The target is a bacterial protein YjdM C-terminal domain-containing protein.

Target sequence: MSDIVVKDSNGTVLVDGDSVTTVKDLKVKGTSETLKRGTLVKNIRLTGRAGEIECNTKKVKGLVLRTEFLKKA

Starting minibinder sequence: MEKLIKEIFKKVSKKTLKKAIKDLENGKKDVEYEDGGNGYLKIYEFNGKYKLSFQEYDPESDEVDVYFVSFKDFSEKEARKLLLKIAKEVLKEL

All structures and changes in binding described here are predicted, not measured.

Trial 1 gives the starting design, the first parent, tyrosine in place of Gln55 and glutamate in place of Asp65. Next to the parent, this variant is predicted to bind far worse. Gln55 hydrogen-bonds to the backbone of target Val64 and Arg66, whereas tyrosine keeps only the Val64 bond. Glutamate still touches target Lys29 but loses the salt bridge. Either loss could contribute.

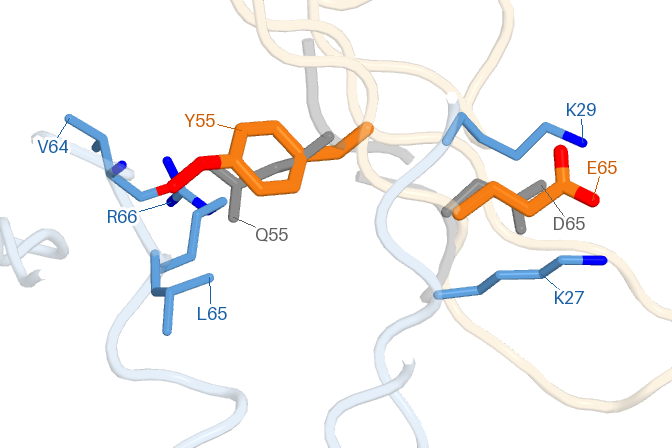
Tyrosine in place of Gln55 and glutamate in place of Asp65, with old side chains gray, new ones orange, and target residues including Lys29, Val64 and Arg66 blue. These views use one predicted model apiece and draw its polar contacts as dashes; the text follows the consensus of the predictions, so the two can differ.

Trial 2 puts histidine in place of Tyr44, alanine in place of Asp62 and arginine in place of Tyr67. Once these are in the sequence, predicted affinity is far lower. The complex cannot be modelled reliably, but the parent suggests reasons: alanine gives up a salt bridge to target Lys24, and arginine brings positive charge toward target Lys29.

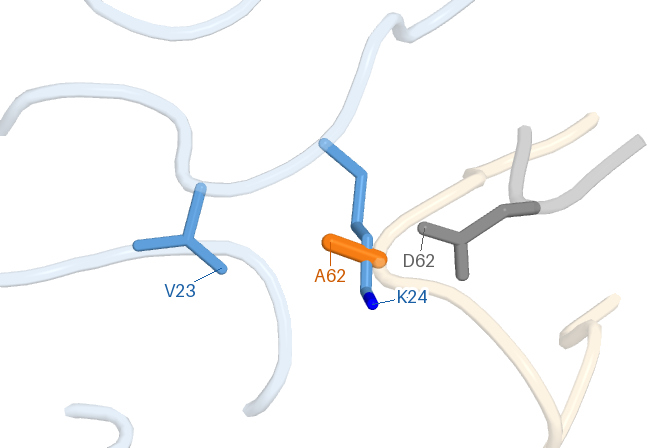
Alanine in place of Asp62, overlaid on the parent's pose beside target Val23 and Lys24.

Trial 3 has isoleucine in place of Tyr57, aspartate in place of Tyr67 and glutamate in place of Phe68. The binder is expected to be much less able to bind, and its placement is uncertain. The parent's rings lie against target Lys24 and Phe69 (Tyr57), Lys29 (Tyr67), and Val60, Gly62 and Leu63 (Phe68). That last patch is largely nonpolar and may tolerate a charge poorly.

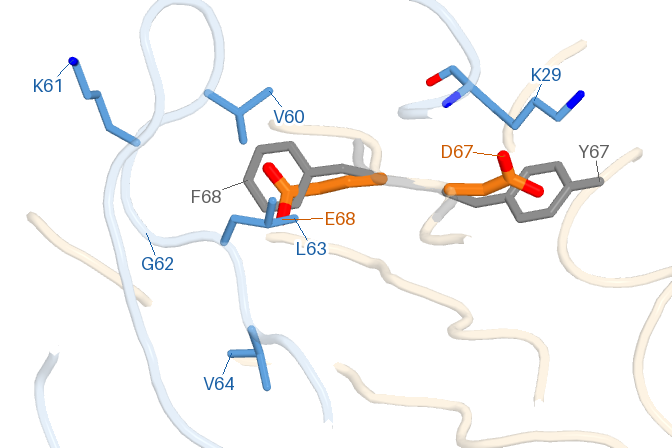
Glutamate in place of Phe68 and aspartate in place of Tyr67, overlaid on the parent's pose near target Lys29, Val60 and Leu63.

Trial 4 uses arginine in place of Gln55, alanine in place of Val66 and isoleucine in place of Phe68. With these installed, the design is predicted to be a far inferior binder. No dependable structure emerges. Binder Gln55 and Val66 both rest on target Leu65, so a longer, charged residue and a smaller one may spoil that fit.

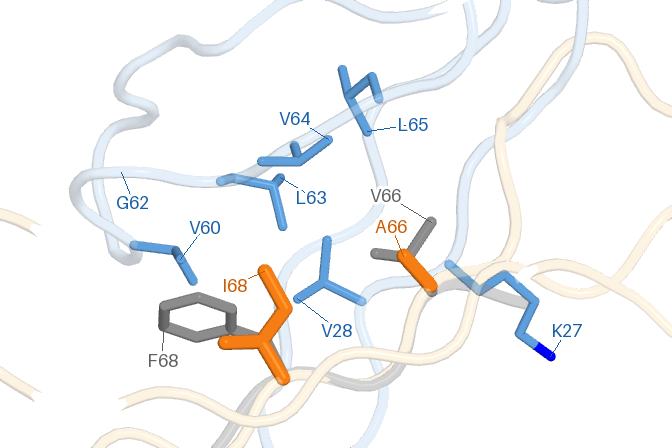
Isoleucine in place of Phe68 and alanine in place of Val66, overlaid on the parent's pose near target Leu63 and Leu65.

Trial 5 pairs histidine in place of Tyr44 with glutamine in place of Tyr67. Predicted binding worsens sharply. The tyrosines cover target Val64 and Lys29 respectively, and smaller polar residues may cover them less well, though without a trustworthy model of the complex the cause stays open.

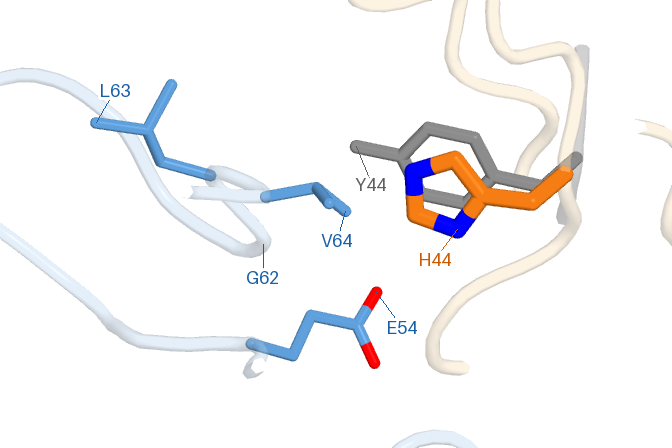
Histidine in place of Tyr44, near target Glu54 and Val64.

Trial 6 sets isoleucine in place of Gln55, alanine in place of Tyr57 and asparagine in place of Val64. Against the parent, the variant is computed to bind far more weakly, with no clear binding mode. In the parent, binder Val64 pairs its backbone with target Asp25 and Lys27 while its side chain nestles among target Lys24, Leu26 and Phe69. Polar asparagine probably suits that site poorly, and isoleucine cannot supply Gln55's side-chain hydrogen bonds.

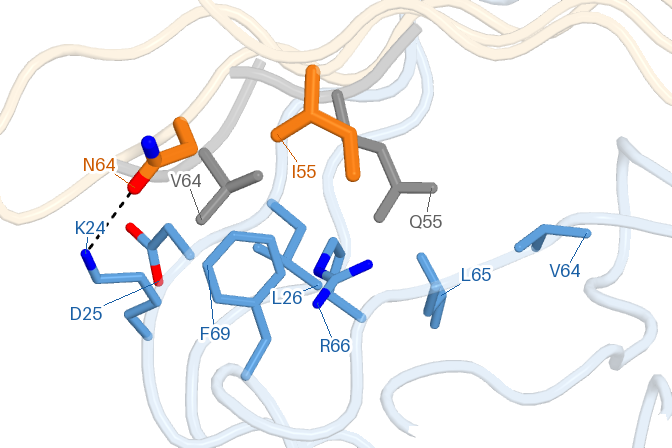
Asparagine in place of Val64 and isoleucine in place of Gln55, near target Leu26, Leu65 and Phe69.

Trial 7 puts glutamine in place of Tyr44, leucine in place of Phe46 and glutamine in place of Phe68. Next to the parent, the variant is predicted to bind better. Position 44 trades packing against target Val64 for a hydrogen bond to target Glu52. Leu46 keeps the contact with target Glu54 and adds Thr47, while binder Asn47 gains a hydrogen bond to Glu54. Gln68 leaves target Val60 but stays against Leu63 and hydrogen-bonds to the backbone of target Gly62 and Val64. Neutral amides plausibly satisfy polar groups that the rings left unpaired, though no single mutation can be credited. This variant becomes the parent.

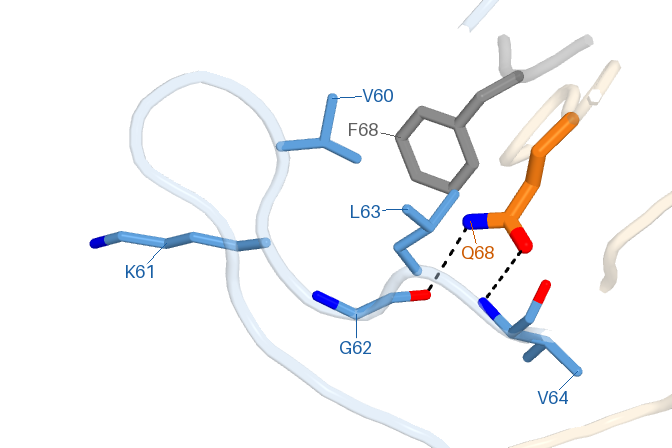
Glutamine in place of Phe68, beside target Gly62, Leu63 and Val64.

Trial 8 has serine in place of Asp30 and arginine in place of Lys51. Once both are present, affinity is expected to be lower. Arginine preserves lysine's salt bridge to target Glu54 and hydrogen bond to the target Gly62 backbone. Serine loses the binder loop's salt bridge to target Arg49, which looks the likelier cost.

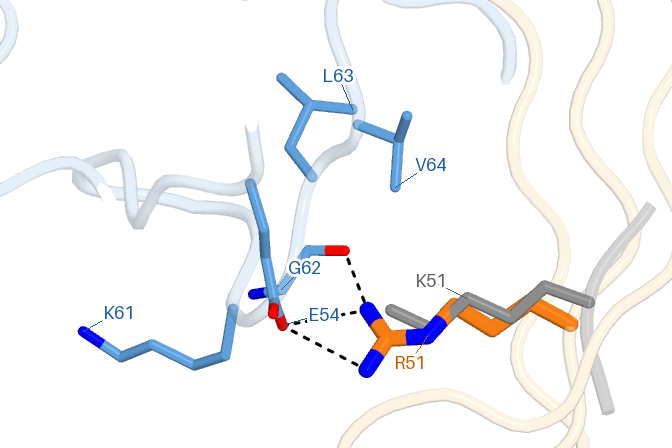
Arginine in place of Lys51, near target Glu54 and Gly62.

Trial 9 combines aspartate in place of Leu4, tyrosine in place of Leu46 and glutamate in place of Val64. The prediction leaves the binder far less able to bind, and gives no reliable arrangement. Leu4, in the binder's first helix, only grazes target Lys29, and Leu46 lies on target Thr47 and Glu54. Glutamate would carry charge toward target Leu26 and Phe69, a plausible penalty that is not isolated here.

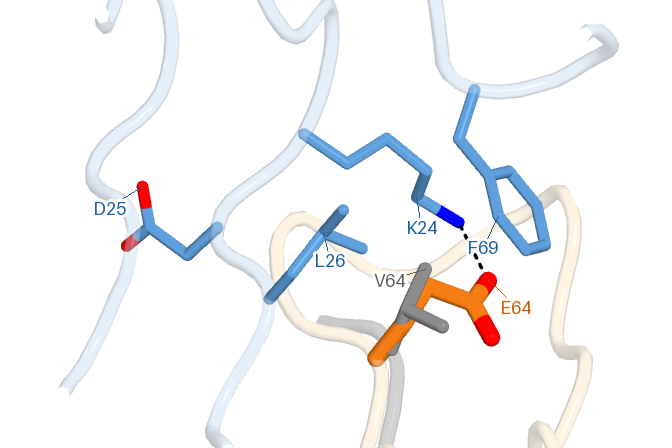
Glutamate in place of Val64, among target Lys24, Asp25, Leu26 and Phe69.

Trial 10 uses lysine in place of Leu46, glutamate in place of Tyr57 and leucine in place of Gln68. With these installed, the design is modelled as a much poorer binder. Lysine forms a salt bridge with target Glu54, but binder Gln44 and Asn47 lose their hydrogen bonds to the target. Glutamate abandons Tyr57's packing on target Lys24 and Phe69, and leucine touches target Leu63 without glutamine's bonds to the neighboring backbone. These losses apparently outweigh the new contacts.

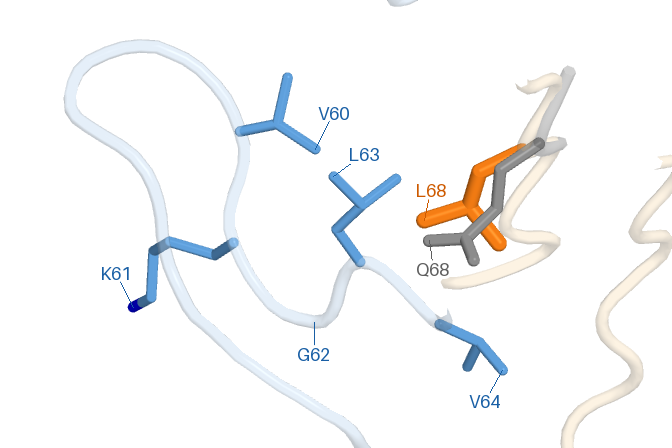
Leucine in place of Gln68, beside target Gly62, Leu63 and Val64.

Trial 11 pairs serine in place of Lys42 with asparagine in place of Ser70. Predicted binding improves. Lys42 makes a salt bridge with target Glu52, but also sits close to the positive charges of target Arg49 and Arg66. Serine gives up the bridge, presumably relieves repulsion, and hydrogen-bonds to Arg49. Asn70 bonds to the backbone of target Lys61, where serine has no lasting contact. Binder Val31 and Tyr40 gain hydrogen bonds to target Arg49 and Arg66 respectively, although Gln68 loses its bond to target Gly62. Both mutations pass into the new parent, their separate contributions unknown.

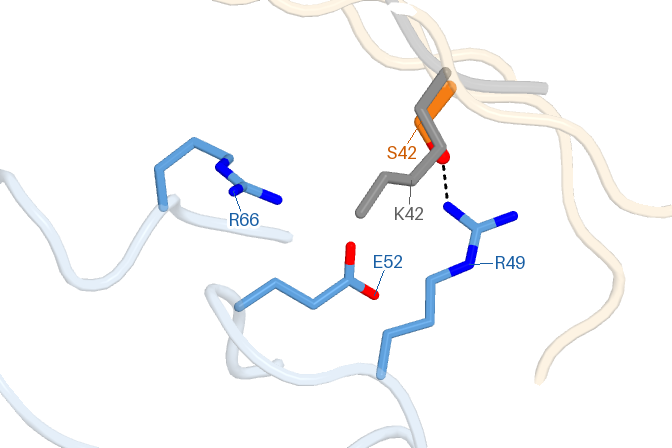
Serine in place of Lys42, near target Arg49, Glu52 and Arg66.

Trial 12 sets phenylalanine in place of Lys51, tyrosine in place of Gln55 and isoleucine in place of Val66. Of variant and parent, the variant is predicted to bind more weakly. Phenylalanine merely brushes target Gly62, forfeiting the hydrogen bond there and the salt bridge to target Glu54. Tyrosine again misses the backbone of target Arg66. Isoleucine keeps the backbone pairing with target Lys27 and Lys29 and adds contact with Leu26, seemingly too little to compensate.

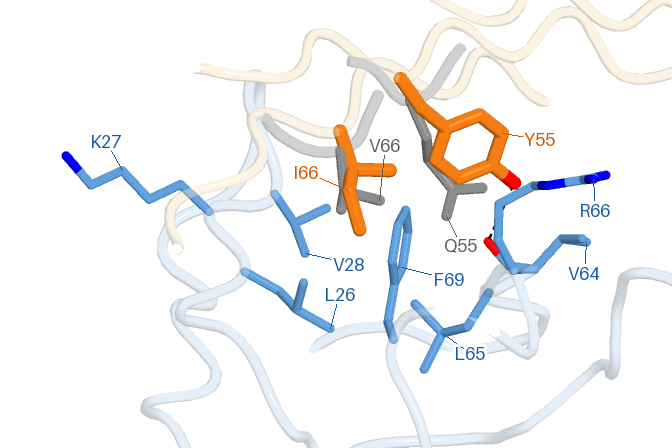
Isoleucine in place of Val66 and tyrosine in place of Gln55, near target Leu26, Arg66 and Phe69.

Trial 13 puts phenylalanine in place of Glu32 and glutamate in place of Lys49. Next to the parent, the variant is predicted to bind about equally well. Phenylalanine removes a negative charge near target Glu52 and lies against target Arg66 as well as Arg49. Nearby hydrogen bonds are exchanged: binder Tyr40 switches from target Arg66 to Glu68, and target Arg49 gains binder Gln44 but loses Ser42 and Ile43. These changes may cancel. Neither residue at binder position 49 holds a contact, and the parent is retained.

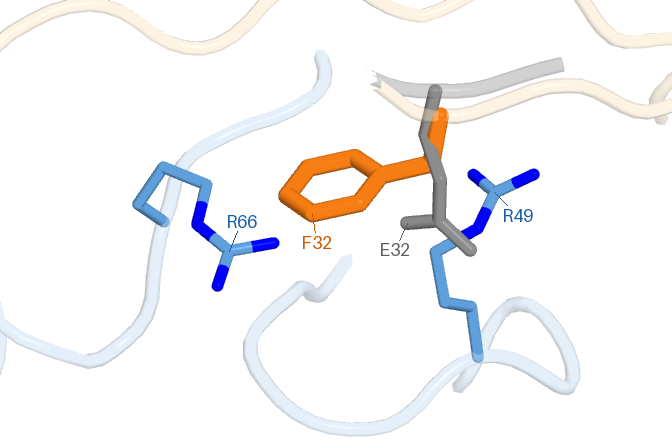
Phenylalanine in place of Glu32, beside target Arg49 and Arg66.

Trial 14 has glutamate in place of Asp30, aspartate in place of Gln44 and glutamate in place of Val66. Once these are introduced, computed affinity is far lower, and the bound geometry is unresolved. Aspartate would face target Glu52 with a like charge where glutamine offers a hydrogen bond, and Glu66 would put a charge against target Leu65. Both seem unfavorable.

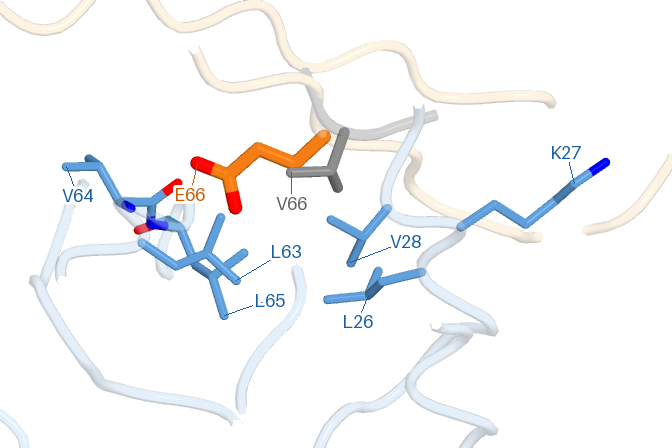
Glutamate in place of Val66, overlaid on the parent's pose near target Leu26, Val28 and Leu65.

Trial 15 combines phenylalanine in place of Glu32 with lysine in place of Pro59. The binder is expected to remain about as able to bind. The ring again meets target Arg49 and Arg66, with a similar exchange of hydrogen bonds, and neither proline nor lysine engages the target consistently. Together with trial 13, this suggests that binder position 32 accepts an acid or a ring. The parent stays.

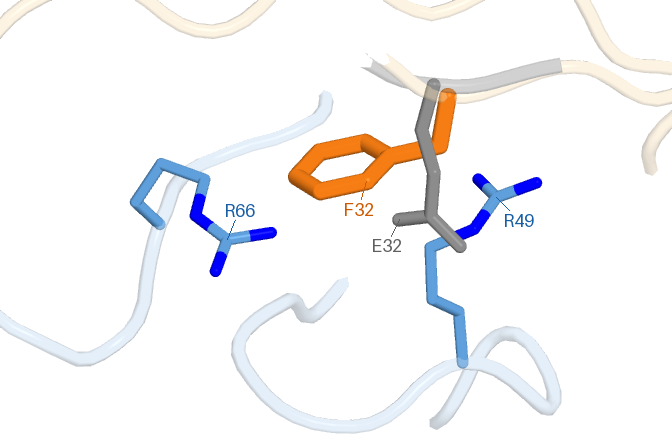
Phenylalanine in place of Glu32, with target Arg49 and Arg66.

Trial 16 uses phenylalanine in place of Tyr40 and glutamate in place of Gln55. With both installed, the design is predicted to be an inferior binder. Phenylalanine still rests on target Arg66 but lacks the hydroxyl that bonds to it. Glutamate keeps the bond to the target Arg66 backbone and loses the one to target Val64, probably because it lacks glutamine's hydrogen-bond donor. Binder Asn70 also releases target Lys61, while Gln68 regains target Gly62.

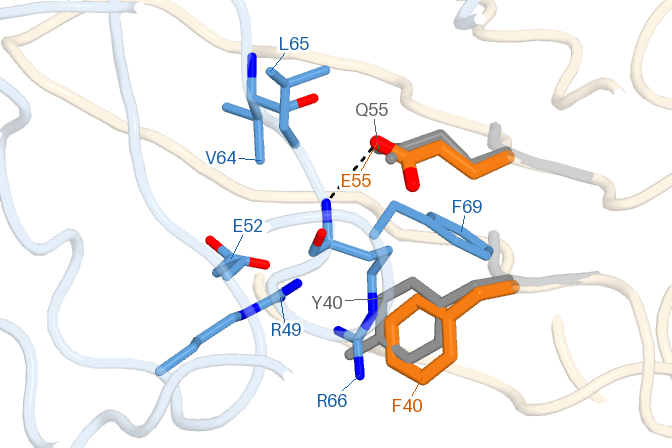
Glutamate in place of Gln55 and phenylalanine in place of Tyr40, near target Val64, Leu65 and Arg66.

The best design is that of trial 11, predicted to bind far better than the start. It carries serine in place of Lys42, glutamine in place of Tyr44, leucine in place of Phe46, glutamine in place of Phe68 and asparagine in place of Ser70.

Final sequence: MEKLIKEIFKKVSKKTLKKAIKDLENGKKDVEYEDGGNGYLSIQELNGKYKLSFQEYDPESDEVDVYQVNFKDFSEKEARKLLLKIAKEVLKEL

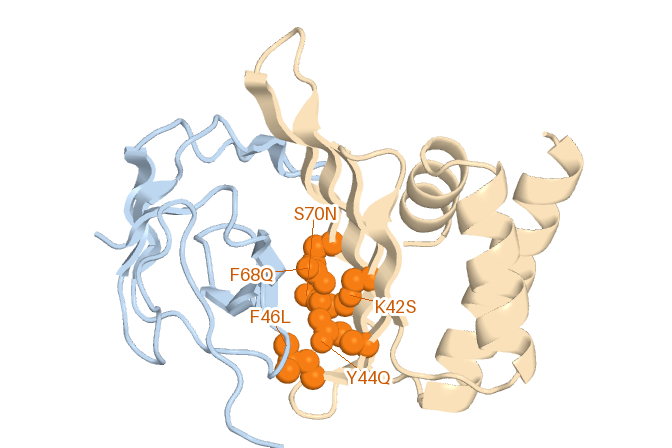
The final complex, with the target pale blue, the binder pale orange and side chains that differ from the start as orange spheres.

Because every trial changes several residues, preferences at single positions are inferences. The predictions favor a binder strand that pairs with the backbone of target Asp25, Lys27 and Lys29, with nonpolar side chains at binder positions 64 and 66 and Tyr57 alongside, covering target Leu26, Leu65 and Phe69. They favor neutral amides at binder positions 55, 68 and 70 to hydrogen-bond to the target backbone between Lys61 and Arg66.

Across the mixed charges of target Arg49, Glu52 and Arg66, they favor uncharged polar residues such as binder Tyr40, Ser42 and Gln44, with Leu46 packing nearby. Charges fit where they have a clear partner: binder Asp30 with target Arg49, Lys51 with target Glu54, and Asp62 with target Lys24. The predictions argue against polar or charged replacements for binder Val64 and Val66, removing the rings of Tyr57 and Tyr67, replacing Gln55, and keeping a salt bridge that holds a lysine beside the target's arginines.